# Side-chain edits in a nanobody against L-rhamnose mutarotase

Target, L-rhamnose mutarotase: MSRLALHSRLIAGTEQSYEREHARVWPELITVMRAAGIDDWSIWRSGRDLFHLVECDDYEAAVARLADDPVDQRWQQHMSRFVEGFAQNADGGRTLRHVWTMSEQLG

Starting nanobody, numbered sequentially along the chain: QLQLVESGGGLVQAGGSLRLSCTASGSANVLGWFRQGPGKEREFVASISVSDGIIYYVDSVKGRFTISRDNAKNTLYLQMNSLKSEDTAVYYCAAFIIKGPQVERHWGKGTRVTVSS

All structures and binding outcomes here are predictions from modeled interfaces, not measurements.

## Step 1: R105D

Binder R105, in the third complementarity-determining region (CDR3), rested against target E84 and hydrogen-bonded to the backbone of V83 and E84. Replacing it with aspartate was predicted to diminish binding, and the starting design remained the baseline. The variant could not be placed reliably, possibly because target E84 repelled the new negative charge.

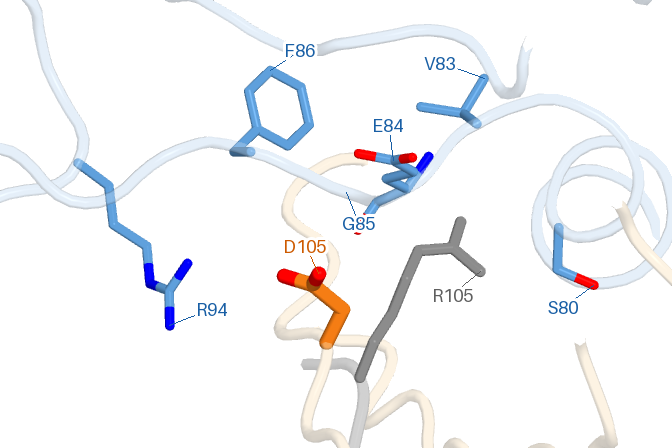
R105D near target V83 and E84, with the old side chain gray, the new one orange and target residues blue. Here and below, any dashes link polar atoms that lie close in one sampled model; the text counts only contacts that most of the models share.

## Step 2: I54H

In CDR2, histidine replaced I54, which had a backbone hydrogen bond with target Q77. The edit was computed to be favorable and entered the baseline. H54 kept that bond while lying against and hydrogen-bonding to target R74. Its polar ring probably added enough to outweigh a lost salt bridge between binder E41 and target R48.

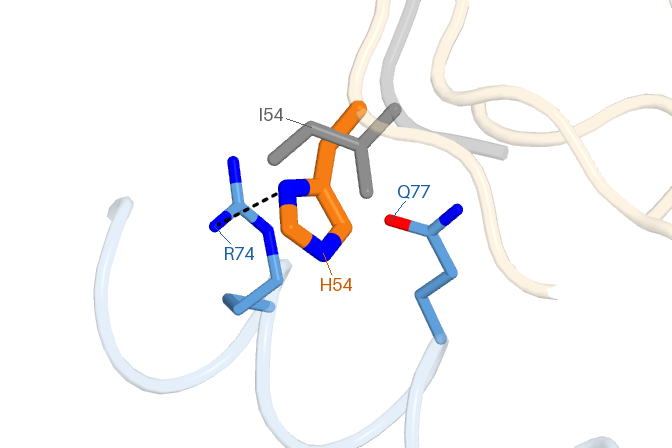
I54H beside target R74 and Q77.

## Step 3: S49R

Binder S49, a CDR2 residue that only grazed target Q77, became arginine. This was predicted to destabilize the complex and was dropped. R49 reached target R74 and hydrogen-bonded to Q77, but bringing positive charges together may have cost more than these contacts returned.

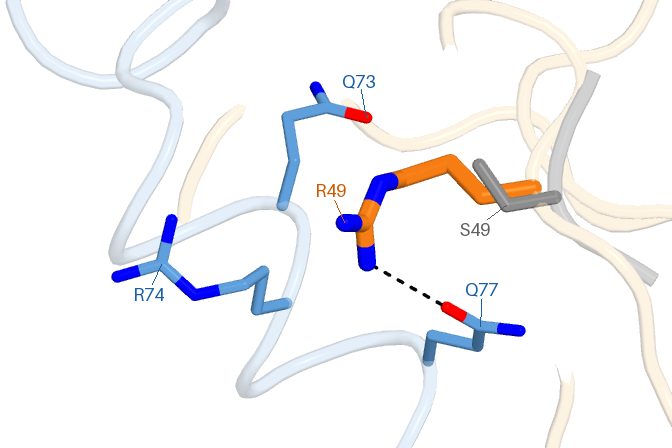
S49R with target Q73, R74 and Q77.

## Step 4: V30L

Leucine replaced V30, a CDR1 residue lying against target Q77. Predicted binding was essentially unchanged, so the baseline kept valine. L30 met the same glutamine, suggesting that its extra carbon found nothing further to cover.

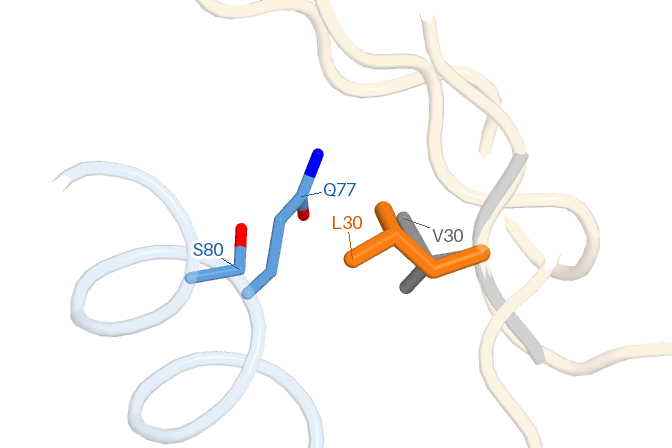
V30L near target Q77 and S80.

## Step 5: R105W

Binder R105, still touching target E84 and bonded to the backbone of V83 and E84, was changed to tryptophan. The edit was predicted to boost binding and joined I54H in the baseline.

W105 lay against target S80 and E84, hydrogen-bonded to the backbone of S80 and V83, and paired its main chain with that of E84. An indole offers both a broad face and a hydrogen-bond donor, which plausibly suited this junction of helix and strand. Elsewhere, binder E41 regained its salt bridge, binder F96 reached target Q76, and binder S49 bonded to target Q77 as binder S47, H54 and Y56 lost contacts with it.

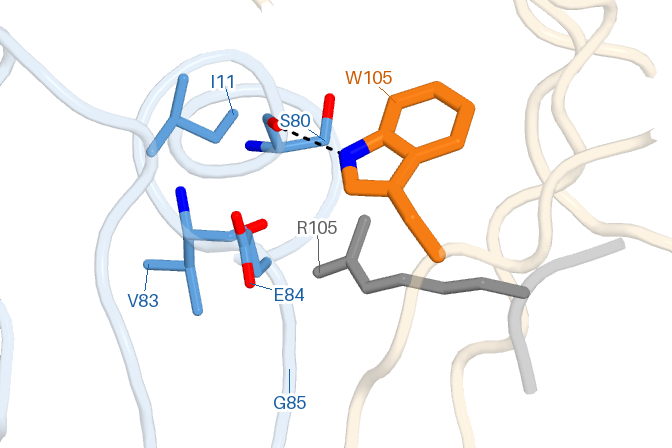
R105W among target S80, V83 and E84.

## Step 6: V103N

In CDR3, V103 touched target Q76 and F86 and shared a main-chain hydrogen bond with F86. Asparagine here was computed to be neutral and was not retained. N103 preserved the F86 interactions and hydrogen-bonded to Q76. That gain may have been offset as binder F96 left target Q76 and binder K99 approached the similarly charged target R94.

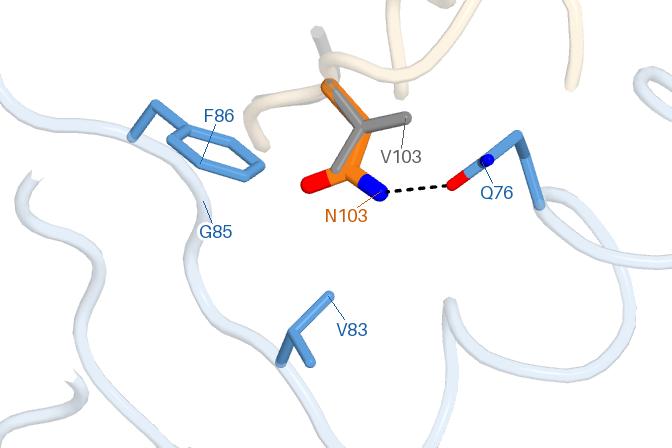
V103N with target Q76 and F86.

## Step 7: F96W

Binder F96, early in CDR3, sat against Q76 and S80 on a target helix. Enlarging it to tryptophan was predicted to destabilize the complex severely, and the baseline stood. W96 touched only S80, while binder V103 lost its hold on target F86 and binder W105 lost its bond to target V83. With these neighbors, the larger ring apparently disturbed the rest of the loop.

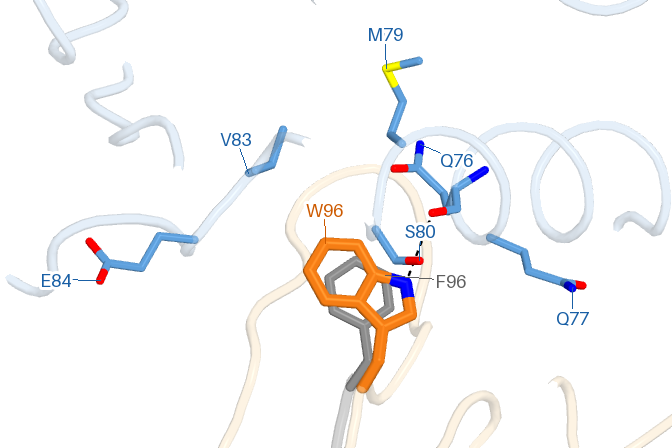
F96W near target Q76, S80 and V83.

## Step 8: P101I, V103E and E104Y

Three CDR3 residues changed together. Binder P101 had contacted target W41, V63 and L66, binder V103 had met target Q76 and F86, and binder E104 had formed a salt bridge with target R94. The combination was computed to be unfavorable and was discarded.

I101 touched target W41, Y59 and V63, E103 retained the valine's contacts, and Y104 leaned on R94 without a salt bridge. Losing that charge pair or placing a carboxylate beside target F86 could have been costly, but no edit could be blamed individually.

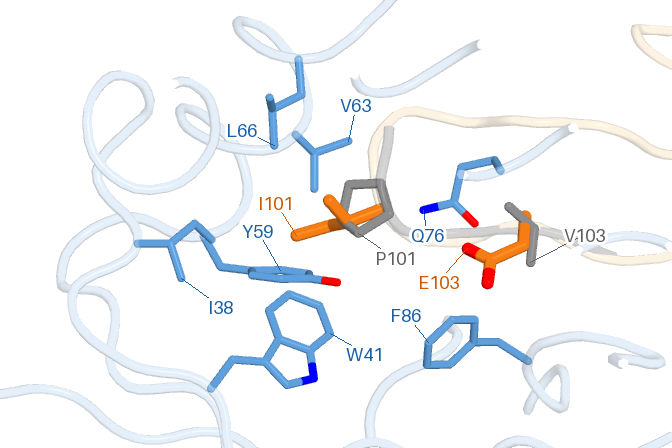
P101I and V103E with target W41, Y59, V63, Q76 and F86.

## Step 9: Q102L

Leucine replaced Q102, which lay against target Y59 and R94 from the middle of CDR3. The edit was predicted to diminish binding sharply and was set aside. L102 scarcely reached either partner, and binder W107 parted from target E84. In this arrangement, leucine seemingly gave up the glutamine's contacts without finding a nonpolar surface in return.

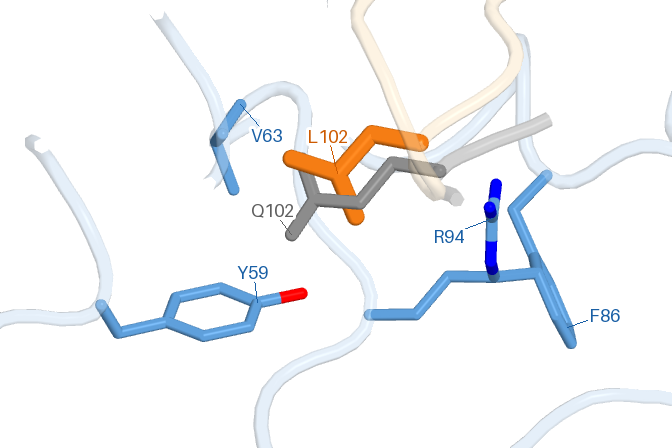
Q102L near target Y59 and R94.

## Step 10: P101M

Binder P101, seated on the hydrophobic patch of target W41, V63 and L66, became methionine. The change was computed to be unfavorable, so proline stayed. M101 reached target M33, W41 and L66, but the nanobody shifted, separating binder F34 from target I11 and bringing binder E41 near the acidic target E84. A long, flexible chain probably seated the loop less well than the compact proline ring.

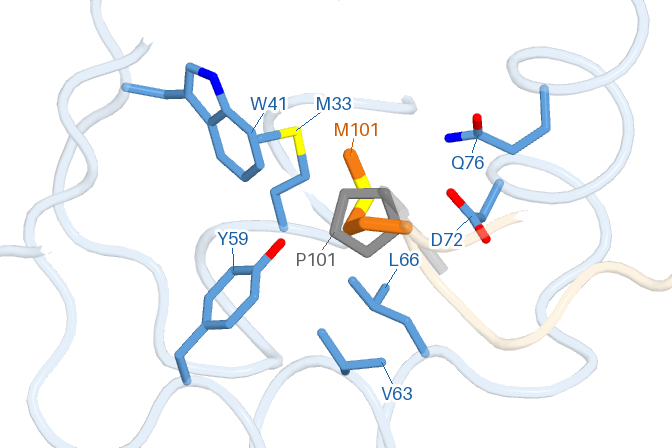
P101M among target M33, W41, V63 and L66.

## Step 11: V103F

Phenylalanine took the place of binder V103 beside target Q76 and F86. It was predicted to destabilize the complex greatly and was not kept. F103 nevertheless retained the valine's interactions and added target V83 and G85. The contacts did not explain the loss, although the ring may have strained a confined site.

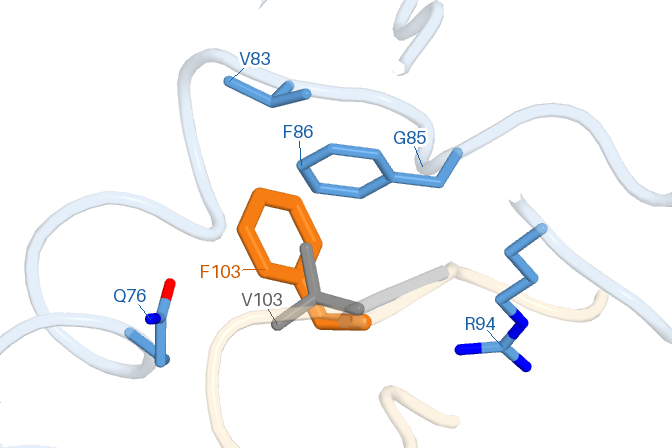
V103F with target Q76, V83, G85 and F86.

## Step 12: F96Q

Binder F96, whose ring covered target Q76 and S80, was exchanged for glutamine. This was computed to be highly unfavorable, leaving the baseline unchanged. Q96 hydrogen-bonded to the Q76 backbone but lacked the ring's packing. Binder P101 also left target V63, and binder V103 lost its main-chain bond to target F86. Polar bonding appeared a poor substitute for aromatic surface.

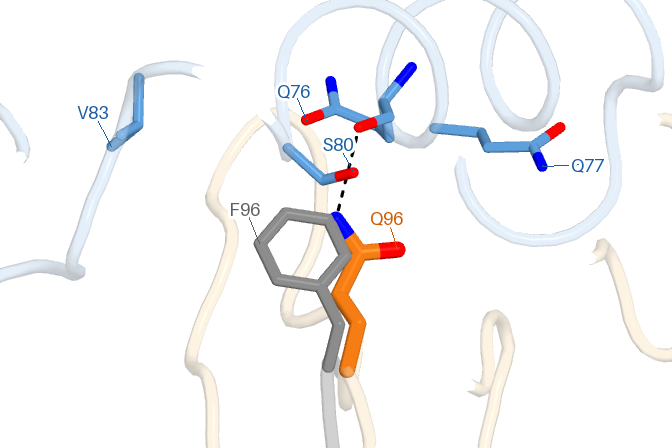
F96Q beside target Q76 and S80.

## Step 13: Y56R

At the edge of CDR2, Y56 touched target H78 and R81 and hydrogen-bonded to H78. Arginine in its place was predicted to diminish binding greatly and was rejected. No dependable model of the complex emerged, so repulsion from target R81 was only a plausible explanation.

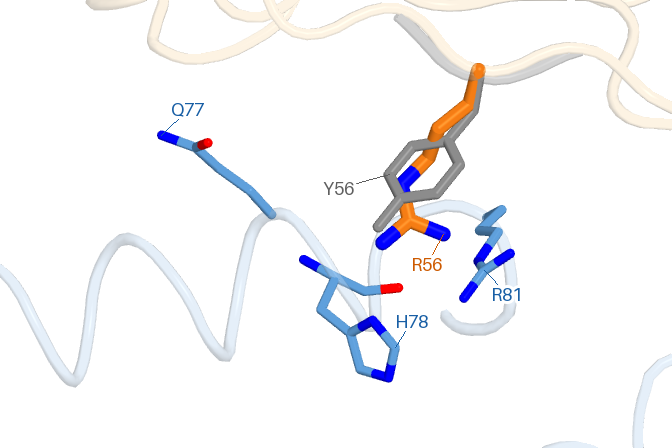
Y56R laid onto the earlier design's pose, with target Q77, H78 and R81.

## Step 14: V103I

Binder V103, in contact with target Q76 and F86, was lengthened by one carbon to isoleucine. The edit was computed to be strongly unfavorable and went no further. I103 still touched Q76 but lost both packing and main-chain bonding with F86, and binder W107 left target E84. Together with V103F and the neutral V103N, this suggested little room for added bulk.

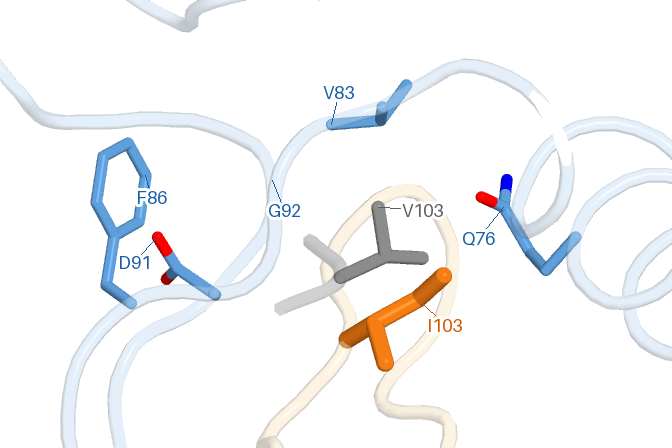
V103I near target Q76, V83 and F86.

## Step 15: F96W, Q102L and V103N

This step combined three CDR3 edits. In the baseline, binder F96 touched target Q76 and S80, binder Q102 met target Y59 and R94, and binder V103 lay against target Q76 and F86. Together the edits were predicted to stabilize the complex, and all entered the baseline, although singly two had been computed to be highly unfavorable and one neutral.

W96 now spread across target Q76, M79, S80 and V83 and hydrogen-bonded to the Q76 backbone. L102 occupied a different site, formed by the target strand residues L6, S8, H52 and F86. N103 hydrogen-bonded to target Q76 and no longer held F86. Elsewhere, binder Y56 lost target H78 and binder F44 lost target R81.

The loop had probably settled into a new arrangement that accommodated both tryptophan and leucine. No pair was tested separately, so whether all three edits were needed remained unknown.

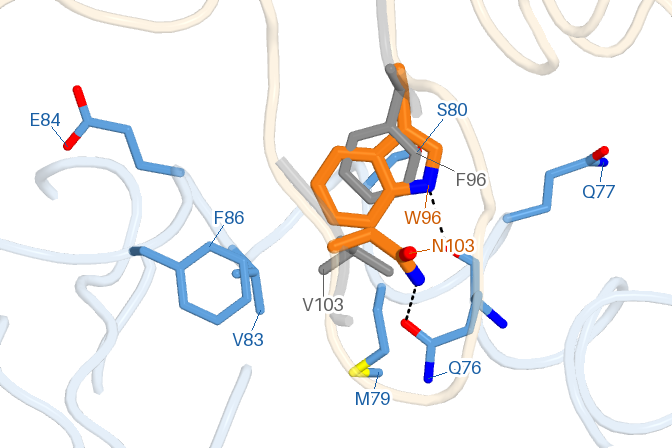
F96W and V103N with target Q76, M79, S80, V83 and F86.

## Step 16: Y56I

Binder Y56, by now resting only on target R81, became isoleucine. The computed effect was negligible, and tyrosine was kept. I56 made only glancing contact with R81, but binder F44 returned to that residue and may have compensated. Unlike arginine, isoleucine brought no positive charge to the site.

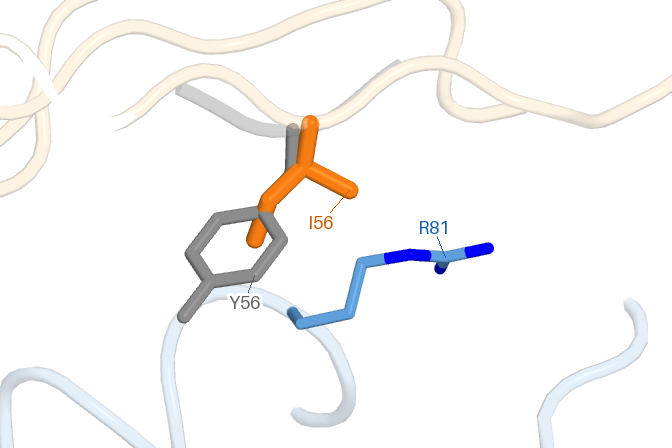
Y56I beside target R81.

## Step 17: W96S

Serine replaced binder W96, which covered target Q76, M79, S80 and V83 and bonded to the Q76 backbone. The edit was predicted to diminish binding steeply, and the baseline retained tryptophan. S96 had no lasting contact with the target, while binder I98 lost target Q77 and binder P101 lost target V63. The ring had likely supported the surrounding loop as well as covering the helix.

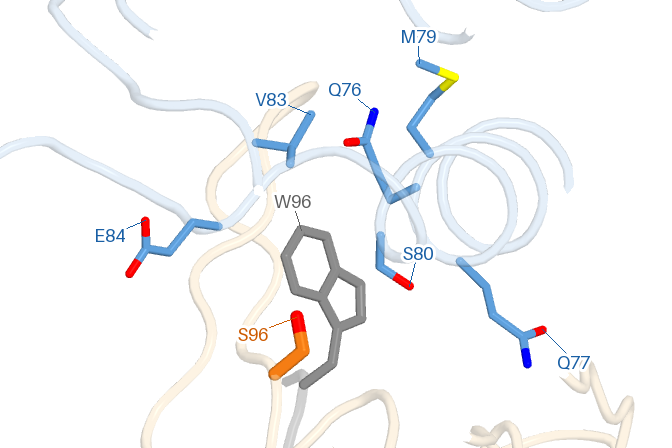
W96S with target Q76, M79, S80 and V83.

## Step 18: I98Y

Binder I98, in CDR3, lay across the target's helical glutamines Q73, Q76 and Q77. Tyrosine here was computed to be very unfavorable and was not adopted. Y98 hydrogen-bonded to the Q73 backbone and still touched Q73 and Q76, but not Q77. Binder W96 lost both its bond and its packing with target Q76, suggesting that the new ring had displaced it.

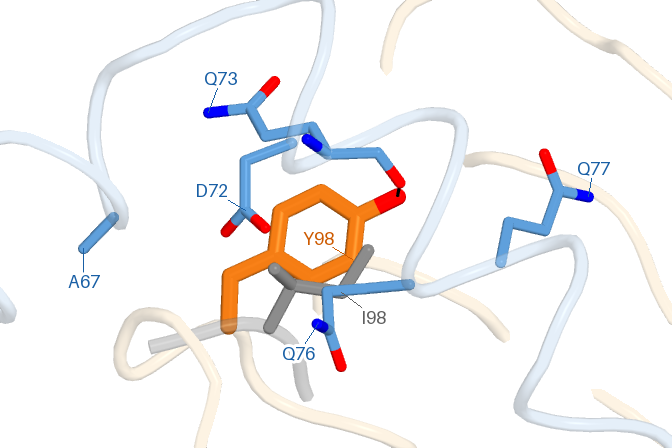
I98Y beside target Q73, Q76 and Q77.

## Step 19: N29G, V30L and P101S

In CDR1, N29 brushed target Q77 and V30 rested on it, while binder P101 contacted target W41, V63 and L66 and had a backbone hydrogen bond with Q76. Changing all three was predicted to destabilize the complex substantially, and the baseline held.

G29 made no persistent contact, L30 stayed on target Q77, and S101 only skimmed target Y59 and V63. The nanobody shifted, losing the salt bridge from its E41 and the hydrogen bond from its W96. Loss of proline's nonpolar packing was a likely contributor, and V30L had been neutral in an earlier baseline, but the effects could not be separated.

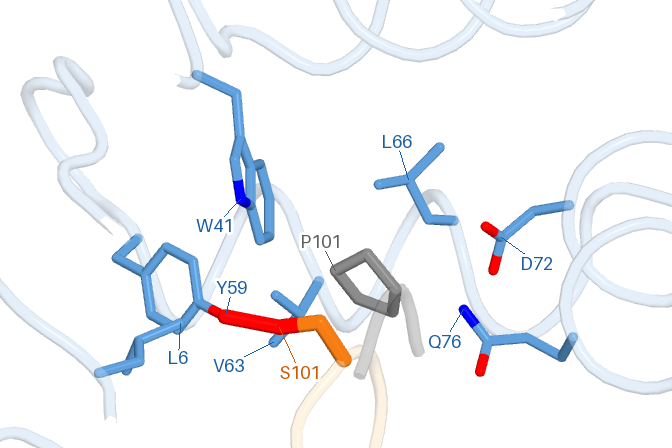
P101S near target W41, Y59, V63 and L66.

## The design carrying I54H, F96W, Q102L, V103N and R105W

The best design came from step 15 and was predicted to bind far better than the starting nanobody.

Its sequence was: QLQLVESGGGLVQAGGSLRLSCTASGSANVLGWFRQGPGKEREFVASISVSDGHIYYVDSVKGRFTISRDNAKNTLYLQMNSLKSEDTAVYYCAAWIIKGPLNEWHWGKGTRVTVSS

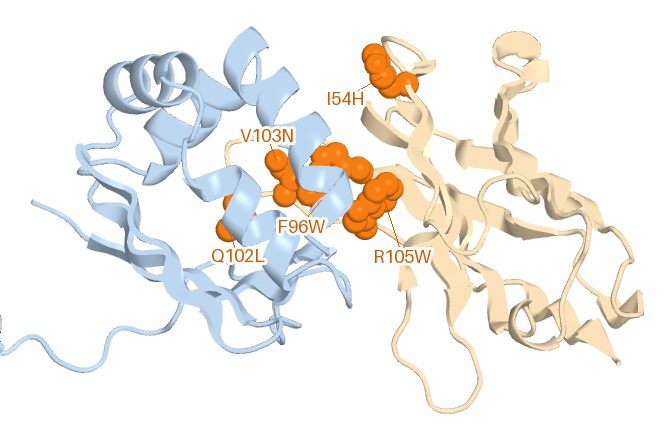
The whole final complex, with the target pale blue, the binder pale orange and side chains that differ from the start as orange spheres.

## What the target wanted from a binder

The predictions favored an interface carried mainly by CDR3. Binder position 96 called for an aromatic ring against the target helix around Q76 and S80, with isoleucine at 98 across the neighboring glutamines. Proline at 101 suited the hydrophobic patch of target W41, V63 and L66, and tryptophan at 105 supplied both packing and backbone hydrogen bonds around target S80, V83 and E84. Tryptophan at 96 and leucine at 102 were favored only as a set with asparagine at 103, so edits that fared badly alone could still be useful together.

Outside CDR3, histidine was preferred to isoleucine at binder position 54, while leucine at 30 and isoleucine at 56 were tolerated without gain. Binder E41 and E104 complemented target R48 and R94 through salt bridges, though neither was tested alone.

The predictions disfavored like charges placed together, as with arginine at binder 49 or 56 and aspartate at 105. They also disfavored small or polar replacements for the ring at 96, tyrosine at 98, replacement of proline at 101, and side chains bulkier than valine or asparagine at 103. Added contacts did not by themselves improve predicted binding, which appeared to depend on how the whole loop fitted.